The target was the YfcL protein from Chromatiaceae.

Target sequence: MITTAAPEHYIDAVADYFDGLIPEASDDQLFAAGYLRGHFDLAVGNLEVIAEPFDKTQLCNWVEKSLQHAITAGELDSHDQLHVKQLWQQVQAIAA

Starting minibinder sequence: DEEEDKSIEEEKISLLIELIELIINSGNPKYIPILPFILRTKNDDTAIILIKKFIEIIKKRIQ

The predicted pose of the binder on its target:
Amino acid sequence: MITTAAPEHYIDAVADYFDGLIPEASDDQLFAAGYLRGHFDLAVGNLEVIAEPFDKTQLCNWVEKSLQHAITAGELDSHDQLHVKQLWQQVQAIAA
Amino acid sequence: DEEEDKSIEEEKISLLIELIELIINSGNPKYIPILPFILRTKNDDTAIILIKKFIEIIKKRIQ
């Protein structure tokens, strides 16, 4: 079986999910989507810089730590935290 | 056509500069992740809509 350096199918599915949100998103939903998408894309970039293969589990763990750090620093109020956390649960559940 | 595409690209670039300046002037790192989202948007018309939306969202939140 040929393995890849990254979980490309999952990453693509996540991108498609975010693209689908744009037409119907409220301002708060769009902020949360953009915020989470940024954390997700940066996590992918950081793992790729390490130059080691990674899977969906490792990627999601990195995103979770990145989000937890930002939340602990007080970046988001409770309303934004709720939207971001709900969206993050949906993104993690995407079957690639 | 090419003339229309150039005008759209110019509008997108101008708006992106405004968004970046707004994020920098806000001094708030929570807005930085929005940039990867915008940059991965391939369709220029969609990107322009998104940039305009984020500019207004951030302006409202700062003020």
């Amino acid at each position: 079986m040929i393995t890849t350096a990254a979980p490309e199918h999952y990453i693509d599915a996540v991108a498609d999910y975010f693209d689908g949100l744009i037409p119907e998103a409220s301002d708060d939903q769009l902020f949360a989507a953009g915020y989470l998408r940024g954390h997700f894309d940066l996590a992918v970039g950081n793992l790729e810089v390490i130059a080691e293969p990674f899977d969906k589990t490792q990627l999601c763990n990195w995103v979770e730590k990145s989000l937890q750090h930002a939340i602990t620093a007080g970046e988001l109020d409770s309303h934004d935290q709720l939207h971001v956390k709900q969206l993050w649960q949906q993104v993690q559940a995407i079957a690639a | 056509d090419e003339e229309e595409d150039k005008s759209i690209e110019e509008e997108k670039i101008s708006l992106l500069i405004e968004l970046i300046e707004l994020i920098i002037n806000s001094g708030n790192p929570k807005y930085i992740p929005i940039l990867p989202f915008i940059l991965r948007t391939k369709n220029d018309d969609t990107a322009i809509i998104l940039i305009k939306k984020f500019i207004e969202i951030i302006k409202k939140r700062i003020q």

All structures and binding effects described here were computed, and none was measured.

## Round 1: K30->H

With K30->H, predicted binding went down relative to the starting design. In the binder's second helix, K30 had lain against the target's F31 and Y35 and the loop residues E75 and L76. Histidine kept only E75, to which it formed a hydrogen bond. That bond apparently did not make up for the reach of lysine's long, flexible chain.

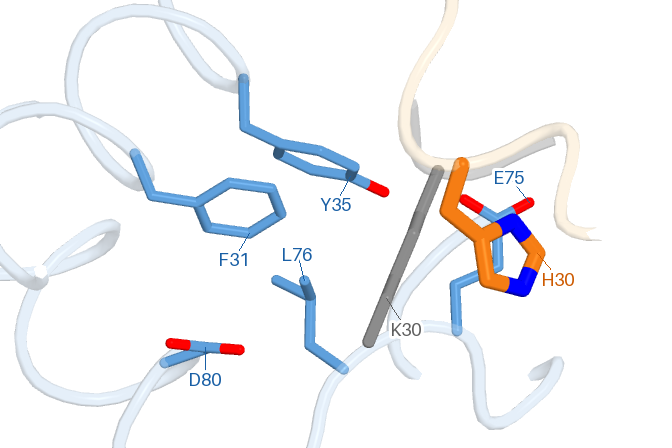
K30->H, with the old side chain in gray, the new one in orange, and target residues F31, Y35, E75, L76 and D80 in blue. In every panel, a dashed line is a polar contact in that particular model; a bond that most other predictions lack is treated as absent in the text.

## Round 2: F54->A

Against the target, the F54->A variant was predicted to perform far worse than the starting design. F54, in the binder's third helix, had rested on the target's L30, whereas alanine made no lasting contact. Removing the ring probably left a gap in the hydrophobic part of the interface.

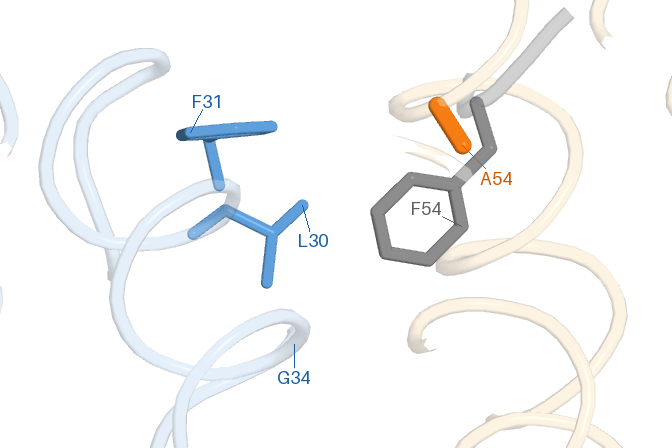
F54->A beside target residues L30, F31 and G34.

## Round 3: F54->N

With F54->N included, the binder was expected to underperform the starting design. Asparagine also lost the contact with the target's L30, though the penalty was smaller than for alanine. It may have filled some of the space, but a polar amide is a poor partner for leucine.

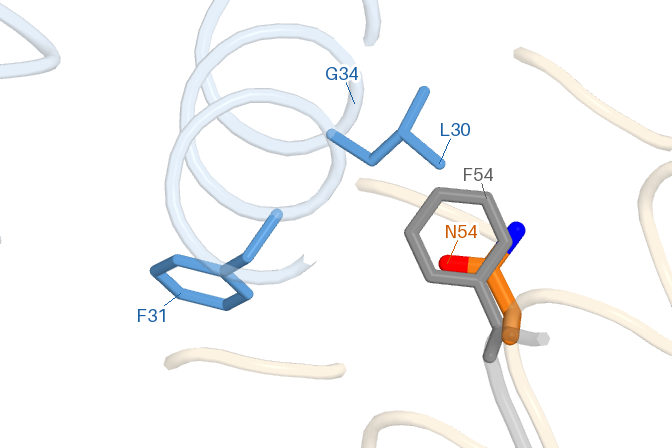
F54->N beside target residues L30, F31 and G34.

## Round 4: F37->L

Making F37->L left predicted binding about where it was. In the second helix, F37 had touched the target's I22, G34 and R37, and leucine kept only G34 and R37. Nearby, the binder's P33 gained a backbone hydrogen bond with the target's G38, which may have helped offset the loss. The mutation was not kept.

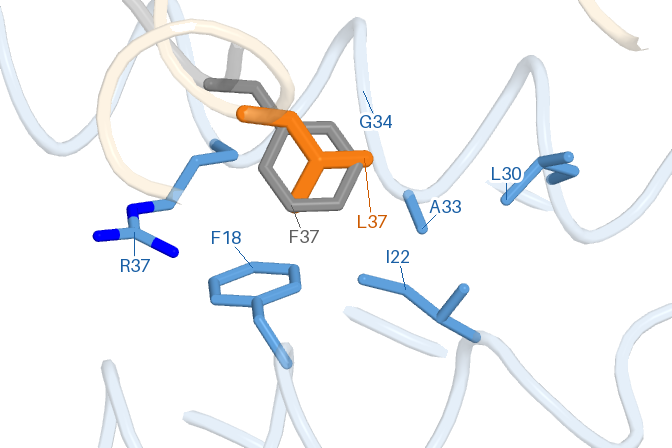
F37->L among target residues F18, I22, L30, A33, G34 and R37.

## Round 5: K53->R

K53->R strengthened the modelled interaction with the target. Lysine, in the third helix, had simply leaned on the target's L30. Arginine preserved that contact and added a salt bridge with D27 and a hydrogen bond to the backbone of A25, in the adjoining loop. Its guanidinium group can serve several polar partners at once, which may have contributed to the gain. This variant became the best design so far.

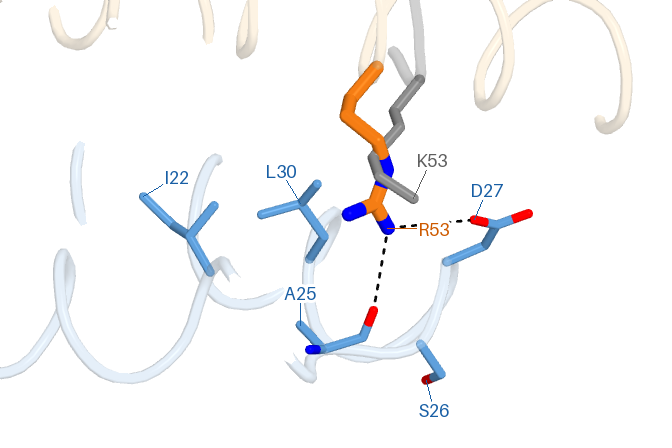
K53->R beside target residues I22, A25, S26, D27 and L30.

## Round 6: R61->W

Under R61->W, computed binding stayed level with the best design so far. Near the end of the third helix, R61 had formed salt bridges with the target's D28 and D80 while touching F31. Tryptophan gave up the salt bridges but lay against D27, D28 and F31. Its broad ring seemed to compensate for the lost charge pairing, and arginine was retained.

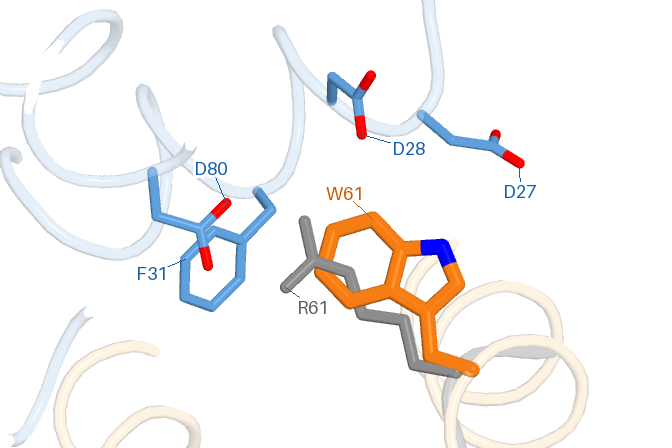
R61->W beside target residues D27, D28, F31 and D80.

## Round 7: R53->N

The R53->N variant fared worse in the prediction than the best design so far. Asparagine still touched the target's L30, but the salt bridge with D27 and the hydrogen bond to A25 were gone. Losing those links was one possible cause, and the much shorter side chain was another.

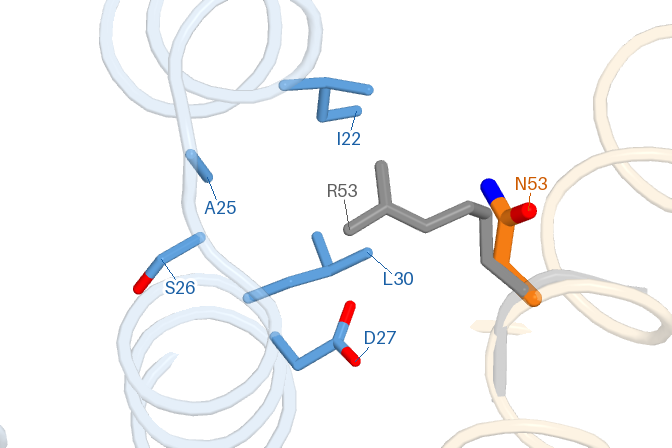
R53->N beside target residues I22, A25, S26, D27 and L30.

## Round 8: K30->W

Carrying K30->W, the binder was predicted to fall far behind the best design so far. In that design, K30 touched the target's F31, E75 and L76 and formed a salt bridge with D80. Tryptophan reached only E75, and the binder's P29, P33 and P36 also lost contacts. As with histidine, a rigid ring seemed unable to follow the path of the lysine.

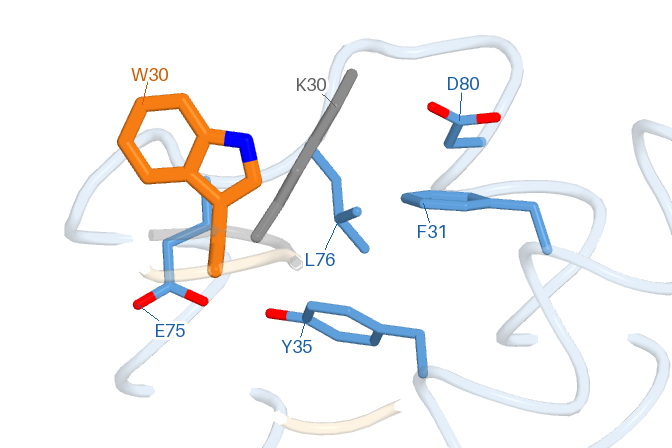
K30->W beside target residues F31, Y35, E75, L76 and D80.

## Round 9: R53->Q

When R53->Q was made, predicted binding held steady. Like asparagine, glutamine kept the target's L30 and lost the polar links to A25 and D27. Those links were therefore not indispensable, and the contacts did not explain why glutamine matched arginine when asparagine and lysine fell short. R53 stayed.

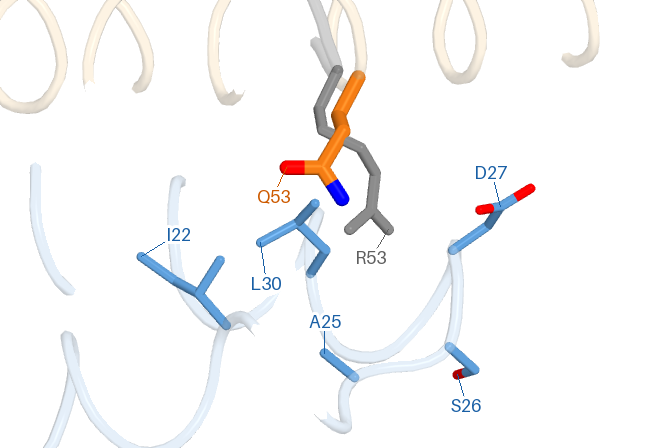
R53->Q beside target residues I22, A25, S26, D27 and L30.

## Round 10: F37->W

The effect of F37->W was to strengthen the predicted interaction greatly. In the best design so far, phenylalanine touched only the target's G34 and R37. Tryptophan kept both, extended to F18, I22, L30 and A33, and formed a hydrogen bond with D19. Elsewhere, the binder's P33 gained a backbone hydrogen bond with the target's G38.

The larger indole probably filled a hydrophobic hollow between target helices that phenylalanine and leucine had only partly occupied, while its NH offered a donor that both lacked. The design carrying K53->R + F37->W became the best so far.

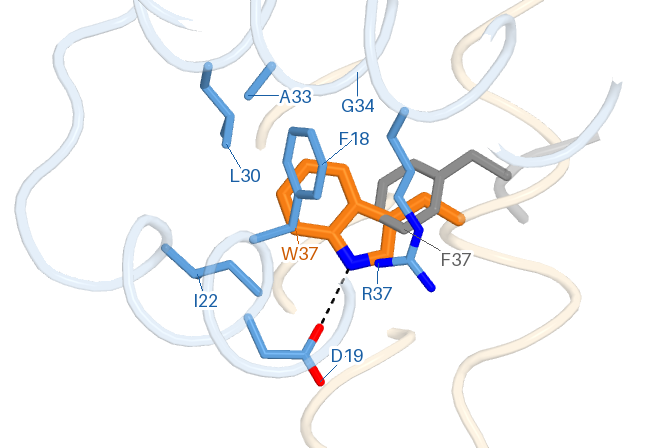
F37->W among target residues F18, D19, I22, L30, A33, G34 and R37.

## Round 11: W37->R

With W37->R, modelled binding dropped steeply. The new arginine formed a salt bridge with the target's D19 but lost F18, I22, L30, A33 and G34. It also sat close to the target's own R37, bringing positive charges together. The site evidently favored nonpolar bulk, for which a salt bridge was no substitute.

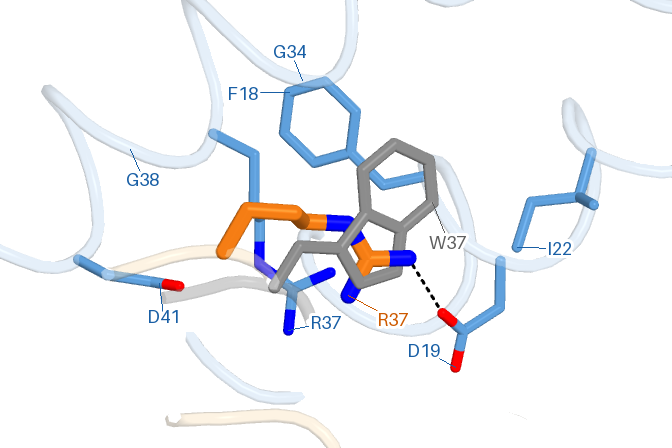
W37->R among target residues F18, D19, I22, G34, R37, G38 and D41.

## Round 12: R40->S

Against the target, R40->S was predicted to perform on par with the best design so far. R40, in the second helix, had paired with the target's D41 while lying near the like-charged R37. Serine removed both the attraction and the repulsion, and formed a hydrogen bond with that target arginine. The effects may have roughly cancelled, and R40 was retained.

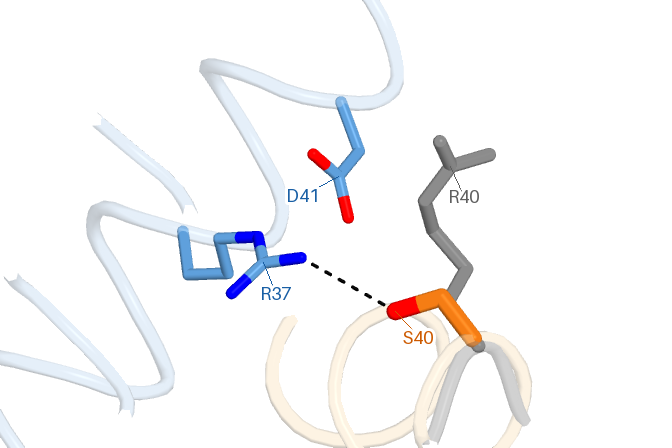
R40->S beside target residues R37 and D41.

## Round 13: I57->K

With I57->K in place, the binder was expected to do far worse than the best design so far. In the third helix, I57 had rested against the target's D27 and L30. The lysine variant could not be placed reliably on the target, so its contacts were unknown. A charge may have been unwelcome beside L30, despite the acidic residues nearby.

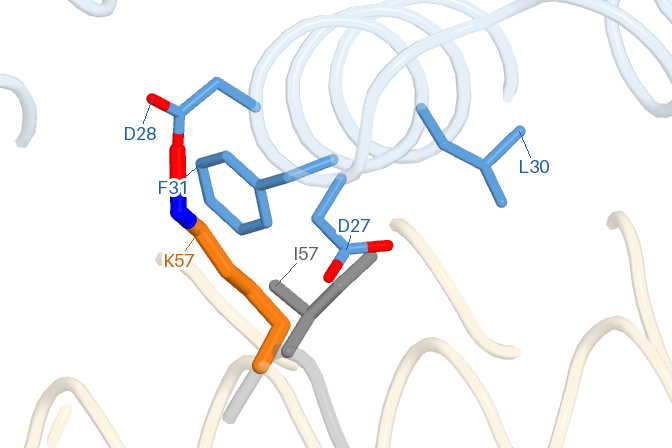
I57->K with target residues D27, D28, L30 and F31.

## Round 14: I49->V

Making I49->V had little effect on computed binding. Isoleucine, in the third helix, only grazed the target's I22, and the smaller valine did the same. There was probably little contact to lose at this edge of the interface, and the mutation was not kept.

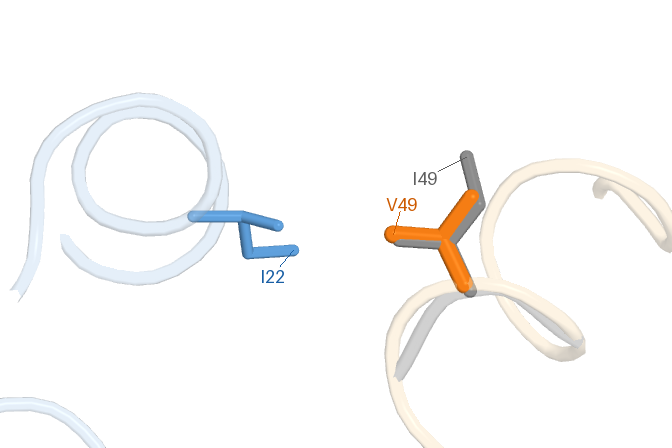
I49->V near target residue I22.

## Round 15: I57->H

I57->H weakened the predicted interaction. Histidine traded isoleucine's contacts with the target's D27 and L30 for D28 and F31, forming a hydrogen bond with D28. The binder's R61 also lost F31, and its P33 lost the backbone hydrogen bond with G38. Taken with the lysine result, this suggested that position 57 was best served by a nonpolar side chain covering the target's L30.

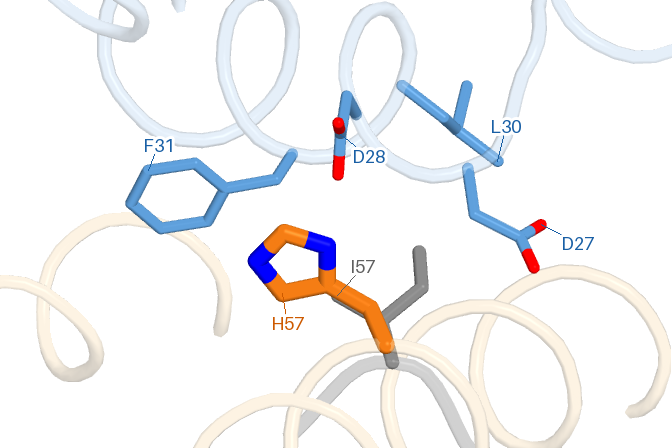
I57->H beside target residues D27, D28, L30 and F31.

## Round 16: R61->I

Predicted binding went down with R61->I. Isoleucine made no persistent contact with the target, giving up arginine's salt bridges with D28 and D80 as well as its contact with F31. Since tryptophan had been tolerated without those salt bridges, the likelier problem was that isoleucine was too short to reach the target.

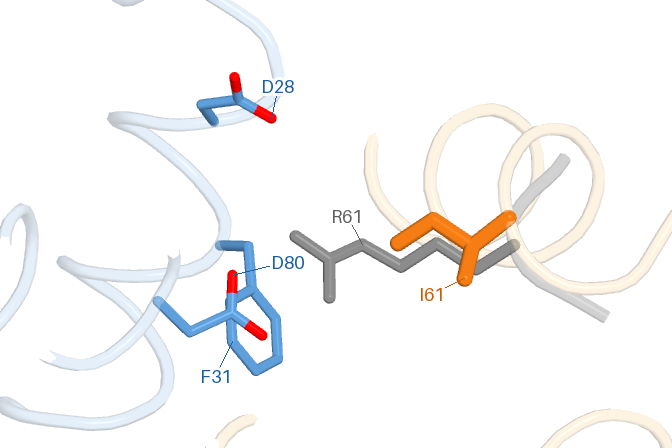
R61->I near target residues D28, F31 and D80.

## Round 17: I49->T

The I49->T variant was computed to perform about as well as the best design so far. Threonine, like isoleucine and valine, merely brushed the target's I22. Even a polar hydroxyl made little difference, consistent with a peripheral position, and I49 remained.

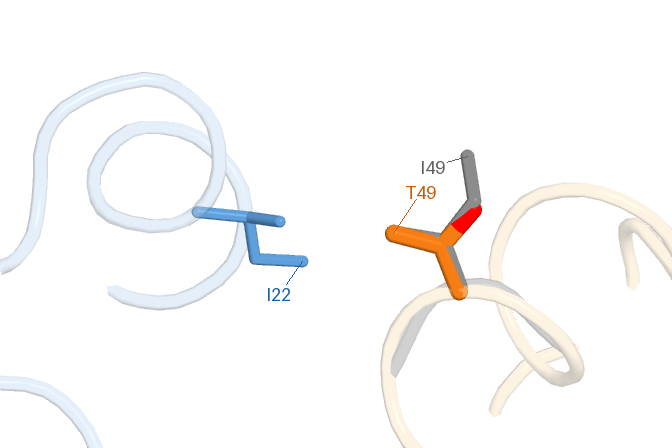
I49->T near target residue I22.

## Round 18: Y31->L

With Y31->L included, the binder was predicted to trail the best design so far by a wide margin. Both tyrosine and leucine, in the second helix, touched the target's F31. The larger change was next door, where the binder's K30 lost the target's F31, Y35 and L76. Tyrosine's ring may have held this end of the helix in position for the lysine, an indirect role that leucine did not fill.

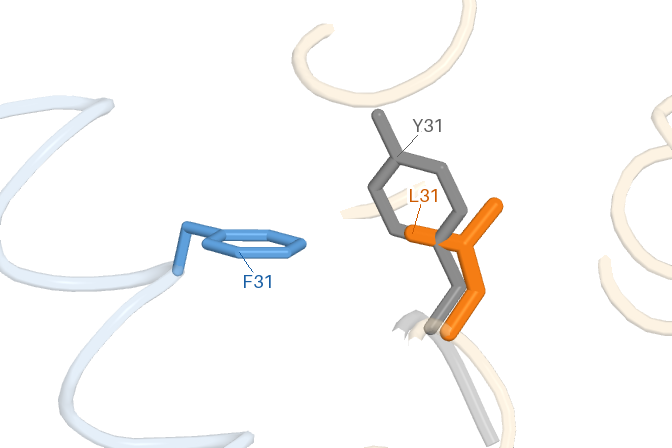
Y31->L beside target residue F31.

## Round 19: K30->R

When K30->R was made, modelled binding stayed about the same. Lysine had touched the target's F31, Y35 and L76. Arginine kept F31, lost the others, and met E75, forming a hydrogen bond to its backbone. Unlike histidine and tryptophan, it preserved a long, flexible, positive side chain and the contact with F31, which probably explained the tolerance. Lysine was retained.

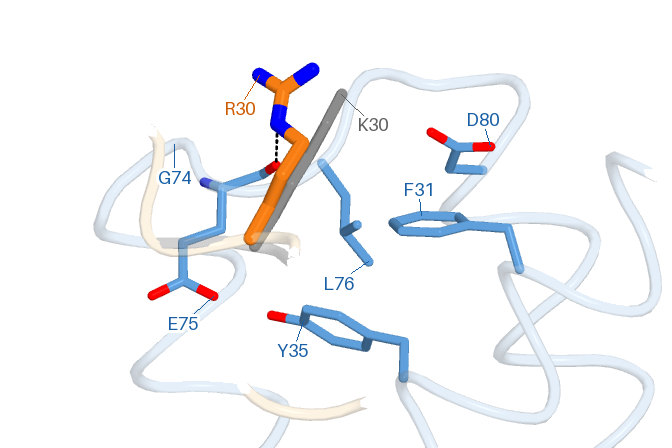
K30->R beside target residues F31, Y35, G74, E75, L76 and D80.

## What the predictions favor

The best design overall carried K53->R + F37->W. It was predicted to bind far better than the starting design, and its interface was modelled with confidence.

Final sequence: DEEEDKSIEEEKISLLIELIELIINSGNPKYIPILPWILRTKNDDTAIILIKRFIEIIKKRIQ

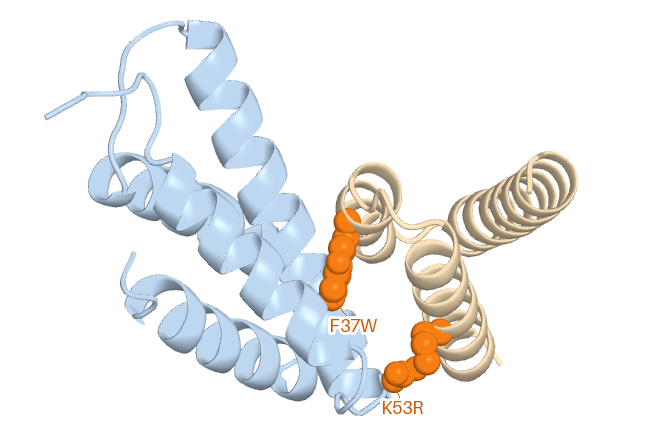
The final complex, with the target in pale blue, the binder in pale orange, and the side chains that differ from the start as orange spheres.

The predictions favored a hydrophobic center built from the binder's second and third helices. Tryptophan at binder position 37 gave the largest gain, lying among the target's F18, I22, L30, A33 and G34 with a hydrogen bond to D19. The binder's F54 and I57 covered the target's L30, and both did best as bulky nonpolar residues. Beside the target's F31, the models preferred tyrosine at binder position 31 and a long, flexible, positive residue at 30.

Along the target's acidic D27, D28 and D80, arginine suited binder positions 53 and 61, although glutamine at 53 and tryptophan at 61 did about as well. Positions 40 and 49 accepted the smaller residues tried there.

The changes to avoid, by these predictions, were positive charge at binder positions 37 and 57, histidine at 57, rings at 30, leucine at 31, small or polar residues at 54, and short side chains at 53 and 61. A new hydrogen bond or salt bridge generally did not repay the loss of close nonpolar contact.